User: My target is large ribosomal subunit protein bL21 from Ureaplasma parvum serovar 3, and my binder is a nanobody.

Target sequence: MFAIFQTGGKQYKVQQGEKIYVEKLDLEVGSKISFDQVIMVEGSVGTPFVKNAVVNATVIKQGKQKKINIIKFKSKKHHLKRQGHRQPYTQLVIDSISVK

Starting nanobody: QVQLVESGGGLVQAGGSLRLSCAASGFGSSLYGLAWFRRAPGKEREFVAAIFIKQGVKYYADSVKGRFTISRDHAKNTVSLQMNSLRPEDTAVYYCAAKSRMGLRRRKSDTPDYWGQGTRVTVSA

Co-folded model of the target and the binder:
Amino acid sequence: MFAIFQTGGKQYKVQQGEKIYVEKLDLEVGSKISFDQVIMVEGSVGTPFVKNAVVNATVIKQGKQKKINIIKFKSKKHHLKRQGHRQPYTQLVIDSISVK
Amino acid sequence: QVQLVESGGGLVQAGGSLRLSCAASGFGSSLYGLAWFRRAPGKEREFVAAIFIKQGVKYYADSVKGRFTISRDHAKNTVSLQMNSLRPEDTAVYYCAAKSRMGLRRRKSDTPDYWGQGTRVTVSA
Repeated sequence: MFAIFQTGGKQYKVQQGEKIYVEKLDLEVGSKISFDQVIMVEGSVGTPFVKNAVVNATVIKQGKQKKINIIKFKSKKHHLKRQGHRQPYTQLVIDSISVK
Repeated sequence: QVQLVESGGGLVQAGGSLRLSCAASGFGSSLYGLAWFRRAPGKEREFVAAIFIKQGVKYYADSVKGRFTISRDHAKNTVSLQMNSLRPEDTAVYYCAAKSRMGLRRRKSDTPDYWGQGTRVTVSA
């Protein structure tokens, strides 16, 4: 069973046990959280959100995105400047998808 | 000019329901999170529930999971706490609290930056 939920202006397609990266949440590793802005769950589509649907997750890591070396794939020099900015992130594991 | 005003407290019997509201004003786009804390007689303030404003993420204390629901009304800039299946141990003064995005830049800020005055909830047996 999979769901699509929205957080921080981005959408995520997930299944139980999947690990995903989201915009930083100021929470300790091990914190259990819920997403209720669920756009779709298998067989149901929200308008805009599926009522009574929740994606439960646990915080497993806090970090910053690694610098990506785009120069290896492109000859344009401007990409190096843009790739020097690292964004904070939170890694989550999806514990469950619940529909009441 | 930042204000947090709680409402909706009162007396309710065990097993009953109550809805608290918190009106937040003066934050503009700097509001990072809103939370409910509570202080029971003779105890320290404890965390109840929080919502991260931009992300829409909800976080609950274990003692209230499944019974309490935090929600936000974007149009009215209010945060509500729906409390169901209330127990006598839920008796407390409930405080609305806020954390600003500026607080994320301070080294010591893992606590709320702003507090409301509190609203009293009494759950009788």

What is the site like?

Model: It spans strands and loops at target residues Q6 to G9, E23 to E28 and K32 to Q37, mixing charged, polar and hydrophobic side chains. All structures and outcomes here are computed, by comparing predicted interfaces, rather than measured. Numbering runs sequentially along each chain, without an antibody scheme. Each mutant is made from and compared with the baseline, the best design so far.

User: Would skipping F52V, V57L, Y59F and L104S mean missing a better binder?

Model: No, predicted binding declines. The mutant trims or reshapes three CDR2 side chains and makes one in CDR3 polar. Neither it nor the starting nanobody is placed reliably on the target, so contacts cannot explain the decline.

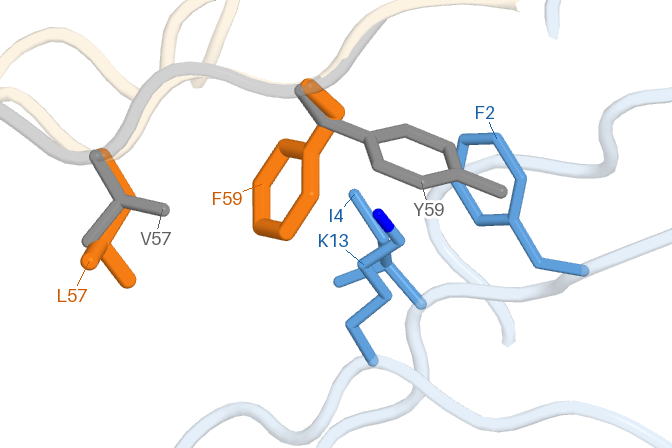
V57L and Y59F near target F2, I4 and K13, with the old binder laid onto the new pose, old side chains gray, new ones orange and target residues blue. The close-ups each come from a single predicted structure, whose polar contacts are dashed; the text counts only contacts that most of the models share.

User: Is Q55S with K58T expected to enhance or reduce affinity?

Model: It is expected to reduce it. Two long CDR2 side chains become short hydroxyl-bearing ones, but the binding position remains too uncertain to suggest a reason.

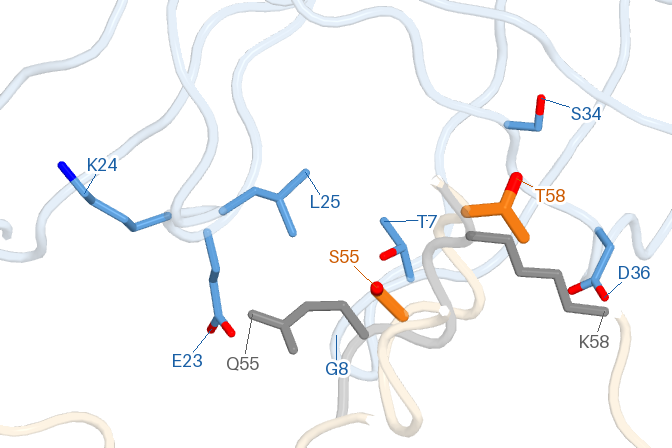
Q55S and K58T with target T7, L25, S34 and D36.

User: Do Y32Q and F52A make the nanobody bind better?

Model: No, it is predicted to bind worse. CDR1 and CDR2 each lose an aromatic ring, again without a trustworthy pose to interpret. The starting design remains the baseline.

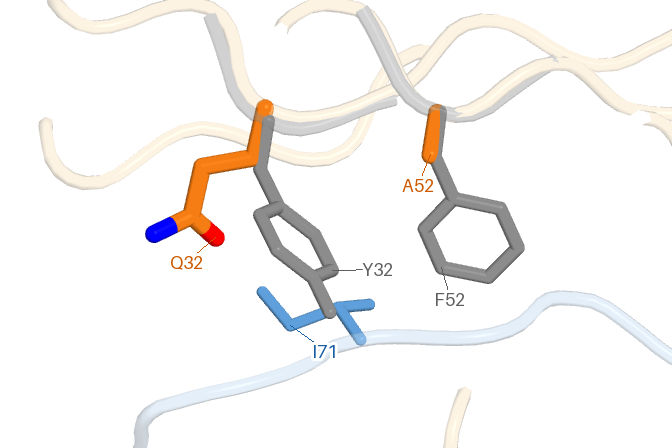
Y32Q and F52A with target I71, the old binder laid onto the new pose.

User: Predict the consequence of K58L and M102R for target engagement.

Model: Probably stronger engagement, and the model now settles on a pose. Binder L58 forms a backbone-to-backbone hydrogen bond with target S34 and rests against target D36, while binder R102 finds no consistent partner. Leucine may help CDR2 lie along the target strand, though neither edit is isolated. Both enter the baseline.

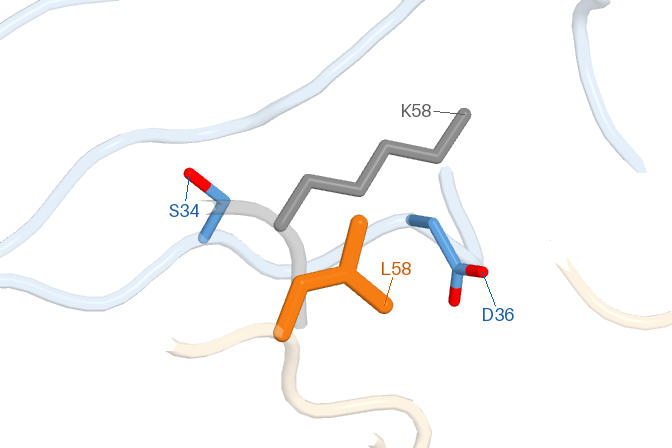
K58L with target S34 and D36.

User: True or false: L34D with L58I would outperform the baseline.

Model: False, it is predicted to underperform badly. The pose becomes uncertain, and with it the contacts that binder L58 makes to target S34 and D36. Binder L34 has no regular target contact, so aspartate there might disturb the nanobody's own fold; isoleucine's branching could also disrupt the backbone pairing.

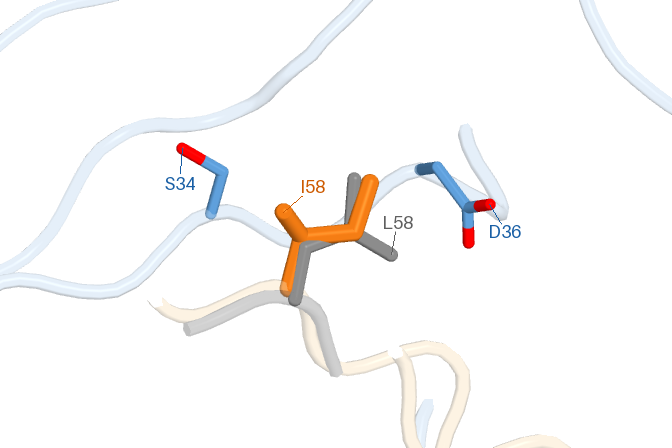
L58I with target S34 and D36.

User: If I drop F52W with L104W from the panel, do I miss a better binder?

Model: No, predicted binding is about the same. Binder F52 lies against target L27, and the larger W52 reaches L25 too. Binder W104 grazes target D26, where leucine has no lasting contact. However, the pose shifts and binder Q55 leaves target L25, so gains and losses may cancel. The baseline stays.

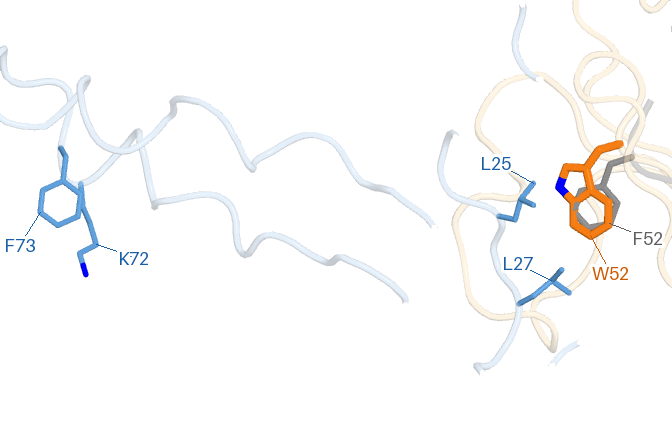
F52W with target L25, L27, K72 and F73.

User: Should I expect K54R with R105L to raise or lower affinity?

Model: It is expected to raise it. Binder K54 only brushes target Q37, whereas R54 forms a salt bridge with target E23, plausibly helped by arginine's reach. Binder position 105 has no stable contact before or after. The pose also shifts: binder Y32 hydrogen-bonds to target D26, and binder R102 meets D26 and bonds to the target K24 backbone. Both edits carry forward.

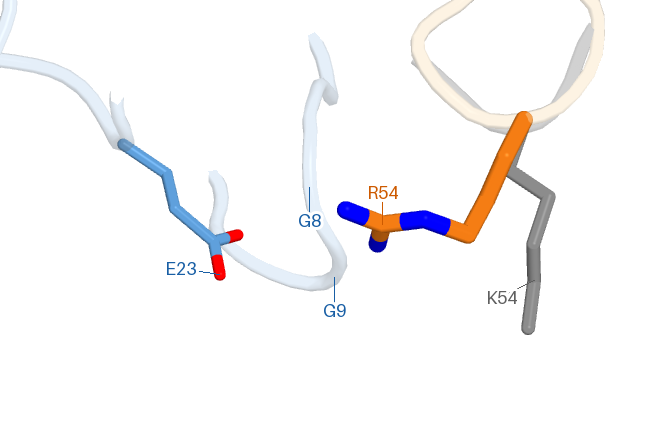
K54R with target G8, G9 and E23.

User: Quick question: do L58R and R106G improve binding?

Model: No, predicted binding is far worse. Binder R58 keeps the backbone bond to target S34 and adds a salt bridge to D36, while binder G106 gives up faint contacts with target E28 and S31. Binder R54 gains a bond to the target G8 backbone, but binder R102 loses its bond to target K24. These exchanges do not clearly explain so large a drop.

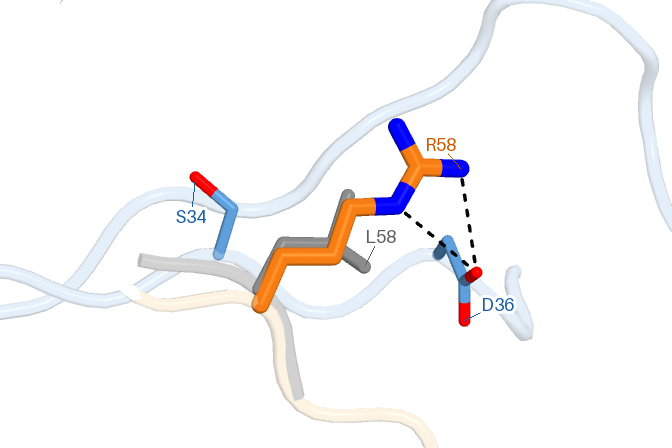
L58R with target S34 and D36.

User: What do you predict for engagement with G56Y and R102E?

Model: Probably weaker engagement. Binder G56 bonds backbone to backbone with target D36; tyrosine loses that bond and leans on target Q37. Binder E102 loses arginine's salt bridge to target D26 and its bond to K24, and CDR3 contacts with target L27 and E28 also go. Glycine's flexibility may matter, and an acid probably suits D26 poorly.

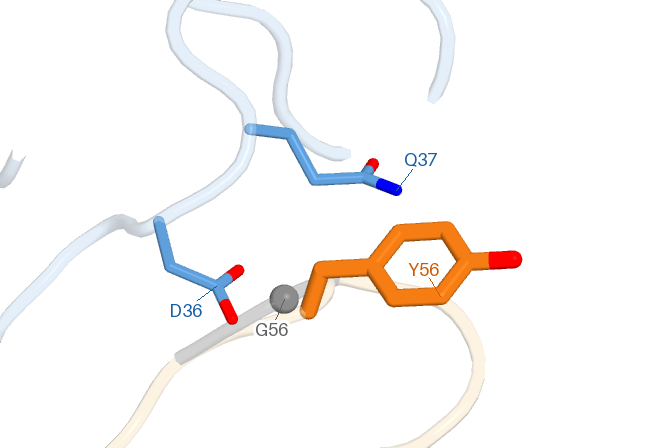
G56Y with target D36 and Q37.

User: True or false: G103R with R107P would beat the baseline.

Model: False, the two are predicted to tie. The mutant loses binder G103's backbone bond to target D26 and binder R107's salt bridge to target E28, with no replacements. Binder Y32 and R102 also lose contacts around target D26 and K24. The contacts do not explain why this is tolerated, and neither edit is kept.

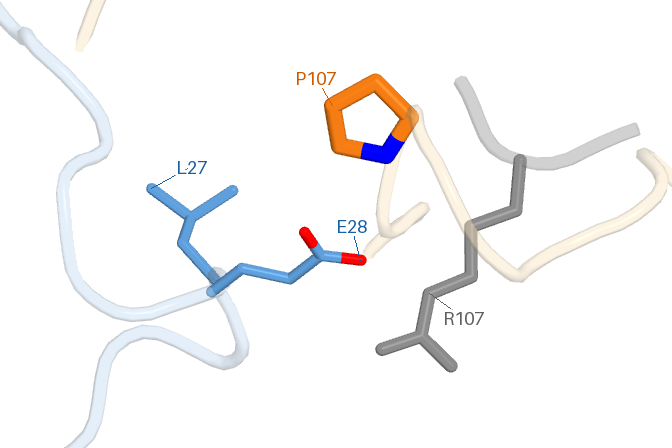
R107P with target L27 and E28.

User: Would leaving out R106L with R107P cost me a better binder?

Model: No, modelled binding is about the same. Binder R106's light contacts with target E28 and S31 disappear, as does binder R107's salt bridge to E28. This suggests the bridge contributes little.

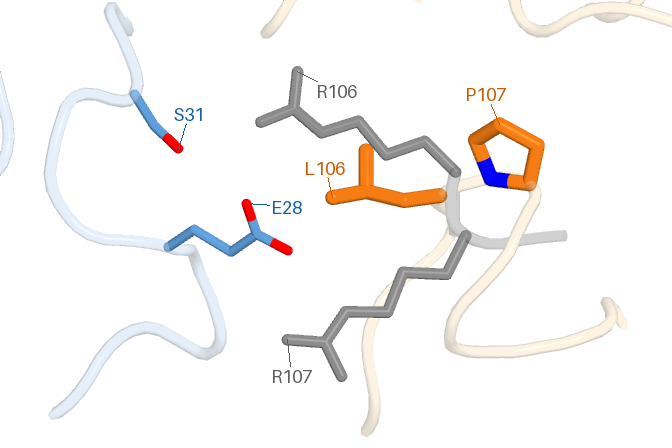
R106L and R107P with target E28 and S31.

User: Are Y32R, Q55H, V57F and L58N together expected to be enhancing or reducing?

Model: They are expected to reduce affinity sharply, leaving no reliable pose. In the baseline, binder Y32 bonds to target D26, and the backbones of binder Q55 and L58 bond to target T7 and S34. Binder V57 nestles among target L25, I33 and F35. Phenylalanine may overfill that hydrophobic patch, but any of the four edits could contribute.

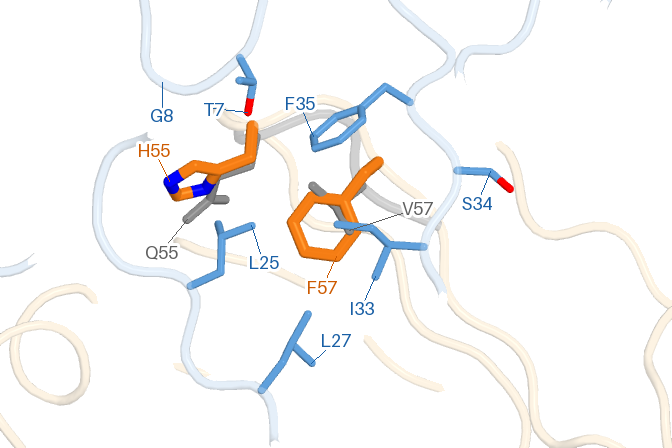
V57F and Q55H with target T7, L25, I33 and F35.

User: Does I53L with R107P bind the target better?

Model: No, predicted binding stays about the same. Either side chain at binder position 53 just skims target Q37. Proline again removes the bridge to target E28, and some contacts with target D26 and L27 go at no apparent cost. The baseline is unchanged.

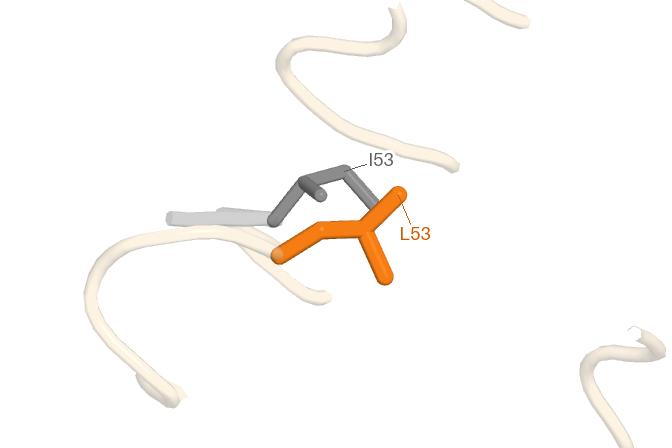
I53L, with no target residue close enough to draw.

User: Predict how F52L, I53L, L104G and R106L affect engagement.

Model: Much stronger engagement is predicted, although the edited residues touch less. Binder position 52 trades packing against target L27 for a light touch on L25, and position 104 goes from lying against target D26 and L27 to grazing D26. Binder L53 still skims target Q37, and L106 loses arginine's faint contacts.

The gains lie elsewhere: binder L105 settles against target L27 and E28, and binder Q55 bonds to the target K24 backbone. Less bulk may let the loops seat better, though no single edit can take the credit. All four join the baseline.

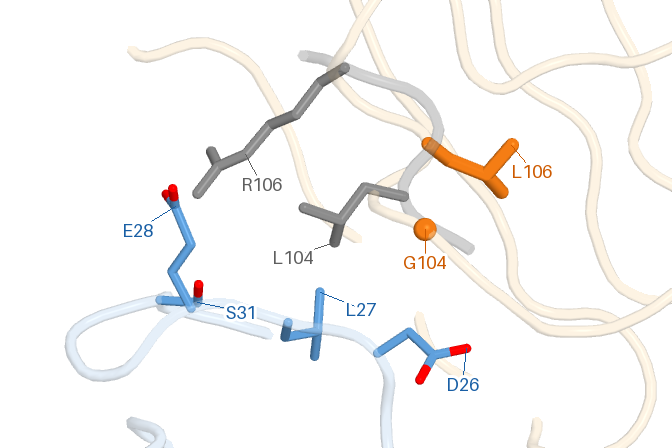
L104G and R106L with target D26, L27, E28 and S31.

User: True or false: the L58K, R102P mutant would outperform this baseline.

Model: False, predicted binding falls steeply. Binder K58 keeps leucine's contacts and adds a salt bridge to target D36. Binder P102, however, loses arginine's bridge to target D26 and its bond to the K24 backbone, and binder Q55 loses its own K24 bond. A looser hold on that target loop may contribute.

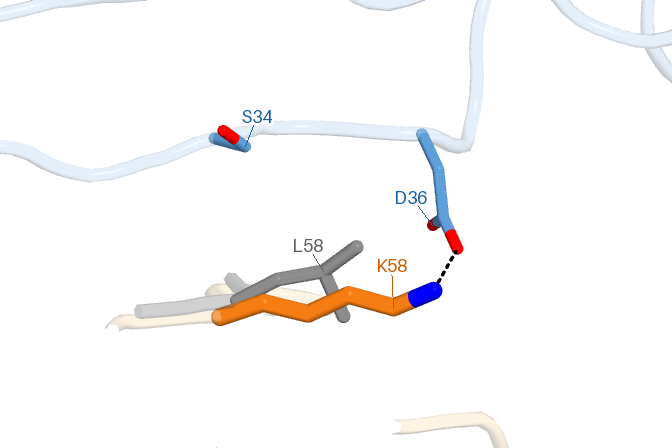
L58K with target S34 and D36.

User: Would I miss a better binder by dropping G28T with L58K?

Model: No, predicted binding declines. Binder position 28 has no settled contact either way. Binder K58 again bridges to target D36, but the bonds from binder G56 to D36 and from binder Q55 to target K24 disappear. The charge pair may come at the expense of CDR2's fit.

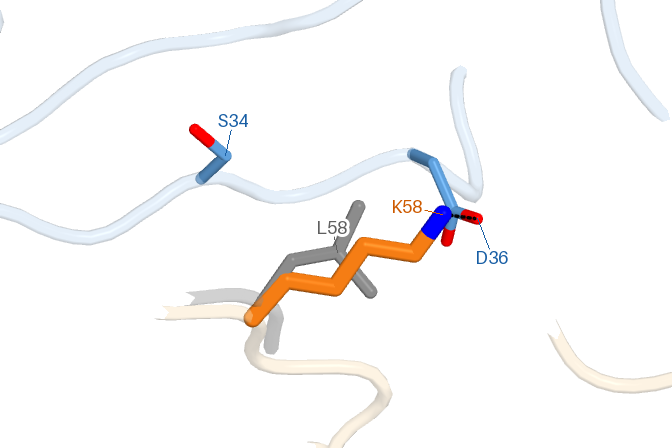
L58K beside target S34 and D36.

User: Is the combination of G56D, L58N, R102S and R107E expected to enhance or reduce affinity?

Model: It is expected to reduce it greatly. Binder D56 bonds to target Q37 but loses the backbone bond to D36, and binder N58 keeps only the bond to target S34. Binder S102 gives up arginine's hold on target K24 and D26. The new acids, D56 and E107, sit near target D36 and E28 respectively, so repulsion probably adds to the losses.

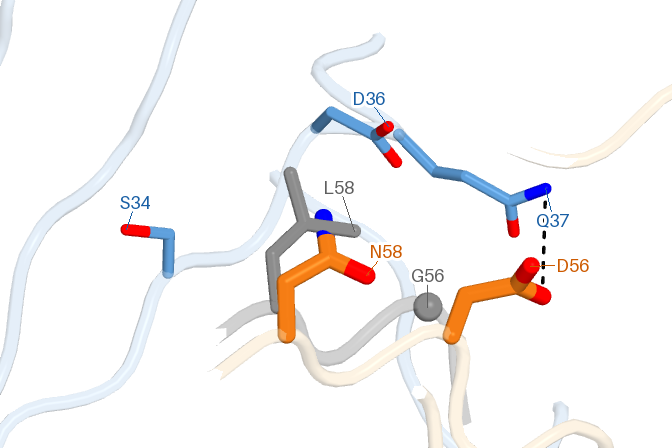
G56D and L58N with target S34, D36 and Q37.

User: Do G56S and L58Q make it bind better?

Model: No, it is predicted to bind worse. Both new residues hydrogen-bond to target D36, and binder Q58 retains the bond to target S34. Yet glycine's backbone pairing with D36 goes, along with binder Q55's bond to target K24. The added polar contacts seem not to compensate.

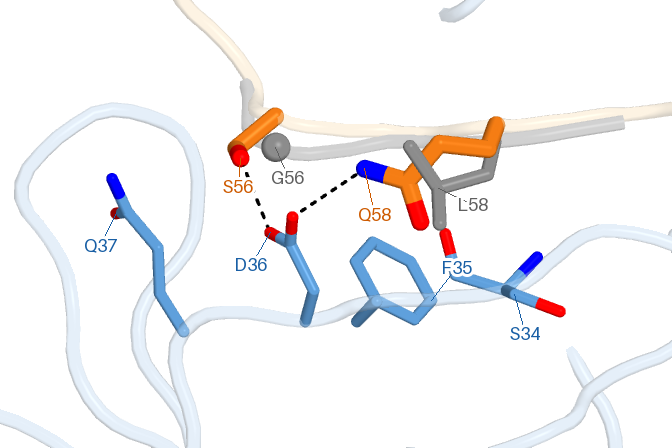
L58Q and G56S with target S34, F35, D36 and Q37.

User: What is the predicted effect of L52F and V57I on engagement?

Model: Probably much weaker engagement. Binder F52 lacks even leucine's light touch on target L25, while binder I57 meets target L25, I33 and F35 as valine does. Binder Y32 loses target D26, and binder Q55 loses target K24 and L25. Extra bulk at either position may displace these neighbours.

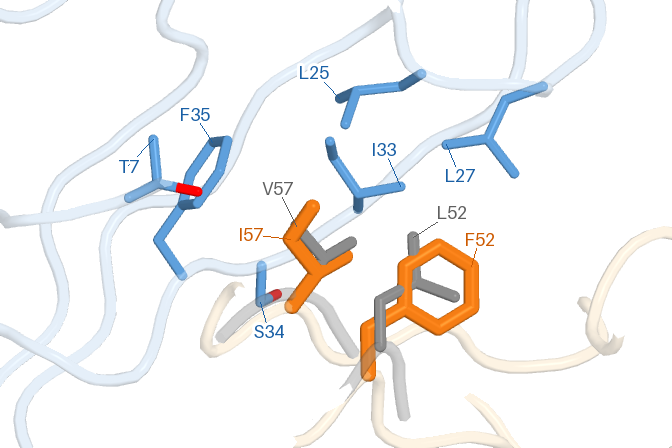
V57I and L52F with target L25, L27, I33 and F35.

User: Which design comes out best overall?

Model: The one carrying F52L, I53L, K54R, K58L, M102R, L104G, R105L and R106L. It is predicted to bind far better than the start, with a confidently modelled interface.

Final sequence: QVQLVESGGGLVQAGGSLRLSCAASGFGSSLYGLAWFRRAPGKEREFVAAILLRQGVLYYADSVKGRFTISRDHAKNTVSLQMNSLRPEDTAVYYCAAKSRRGGLLRKSDTPDYWGQGTRVTVSA

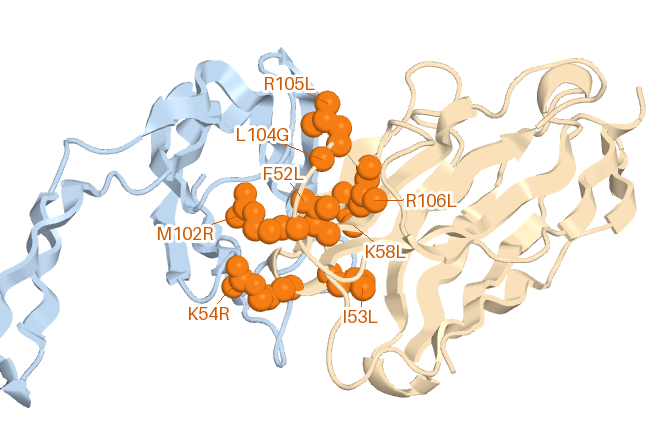
The final complex, with the target pale blue, the binder pale orange and side chains that differ from the start as orange spheres.

User: What does this target want from a binder?

Model: The predictions favor a CDR2 that pairs its backbone with the target's, using glycine at 56 against target D36 and leucine at 58 against target S34. Binder V57 and Y59 cover the hydrophobic patch of target L25, L27, I33 and F35, with binder L105 also against L27. Around it, arginines at 54 and 102 pair with target E23 and D26. Binder Y32 and G103 hydrogen-bond to D26, and binder Q55 to target T7 and K24.

They also favor modest bulk, with leucine at binder position 52, valine at 57 and glycine at 104, while 106 and 107 appear tolerant. They argue against replacing binder G56, placing acids beside the target's acids, or putting charged or polar residues at 58, even when a salt bridge results. Because every mutant combines edits, these preferences for individual positions remain inferences.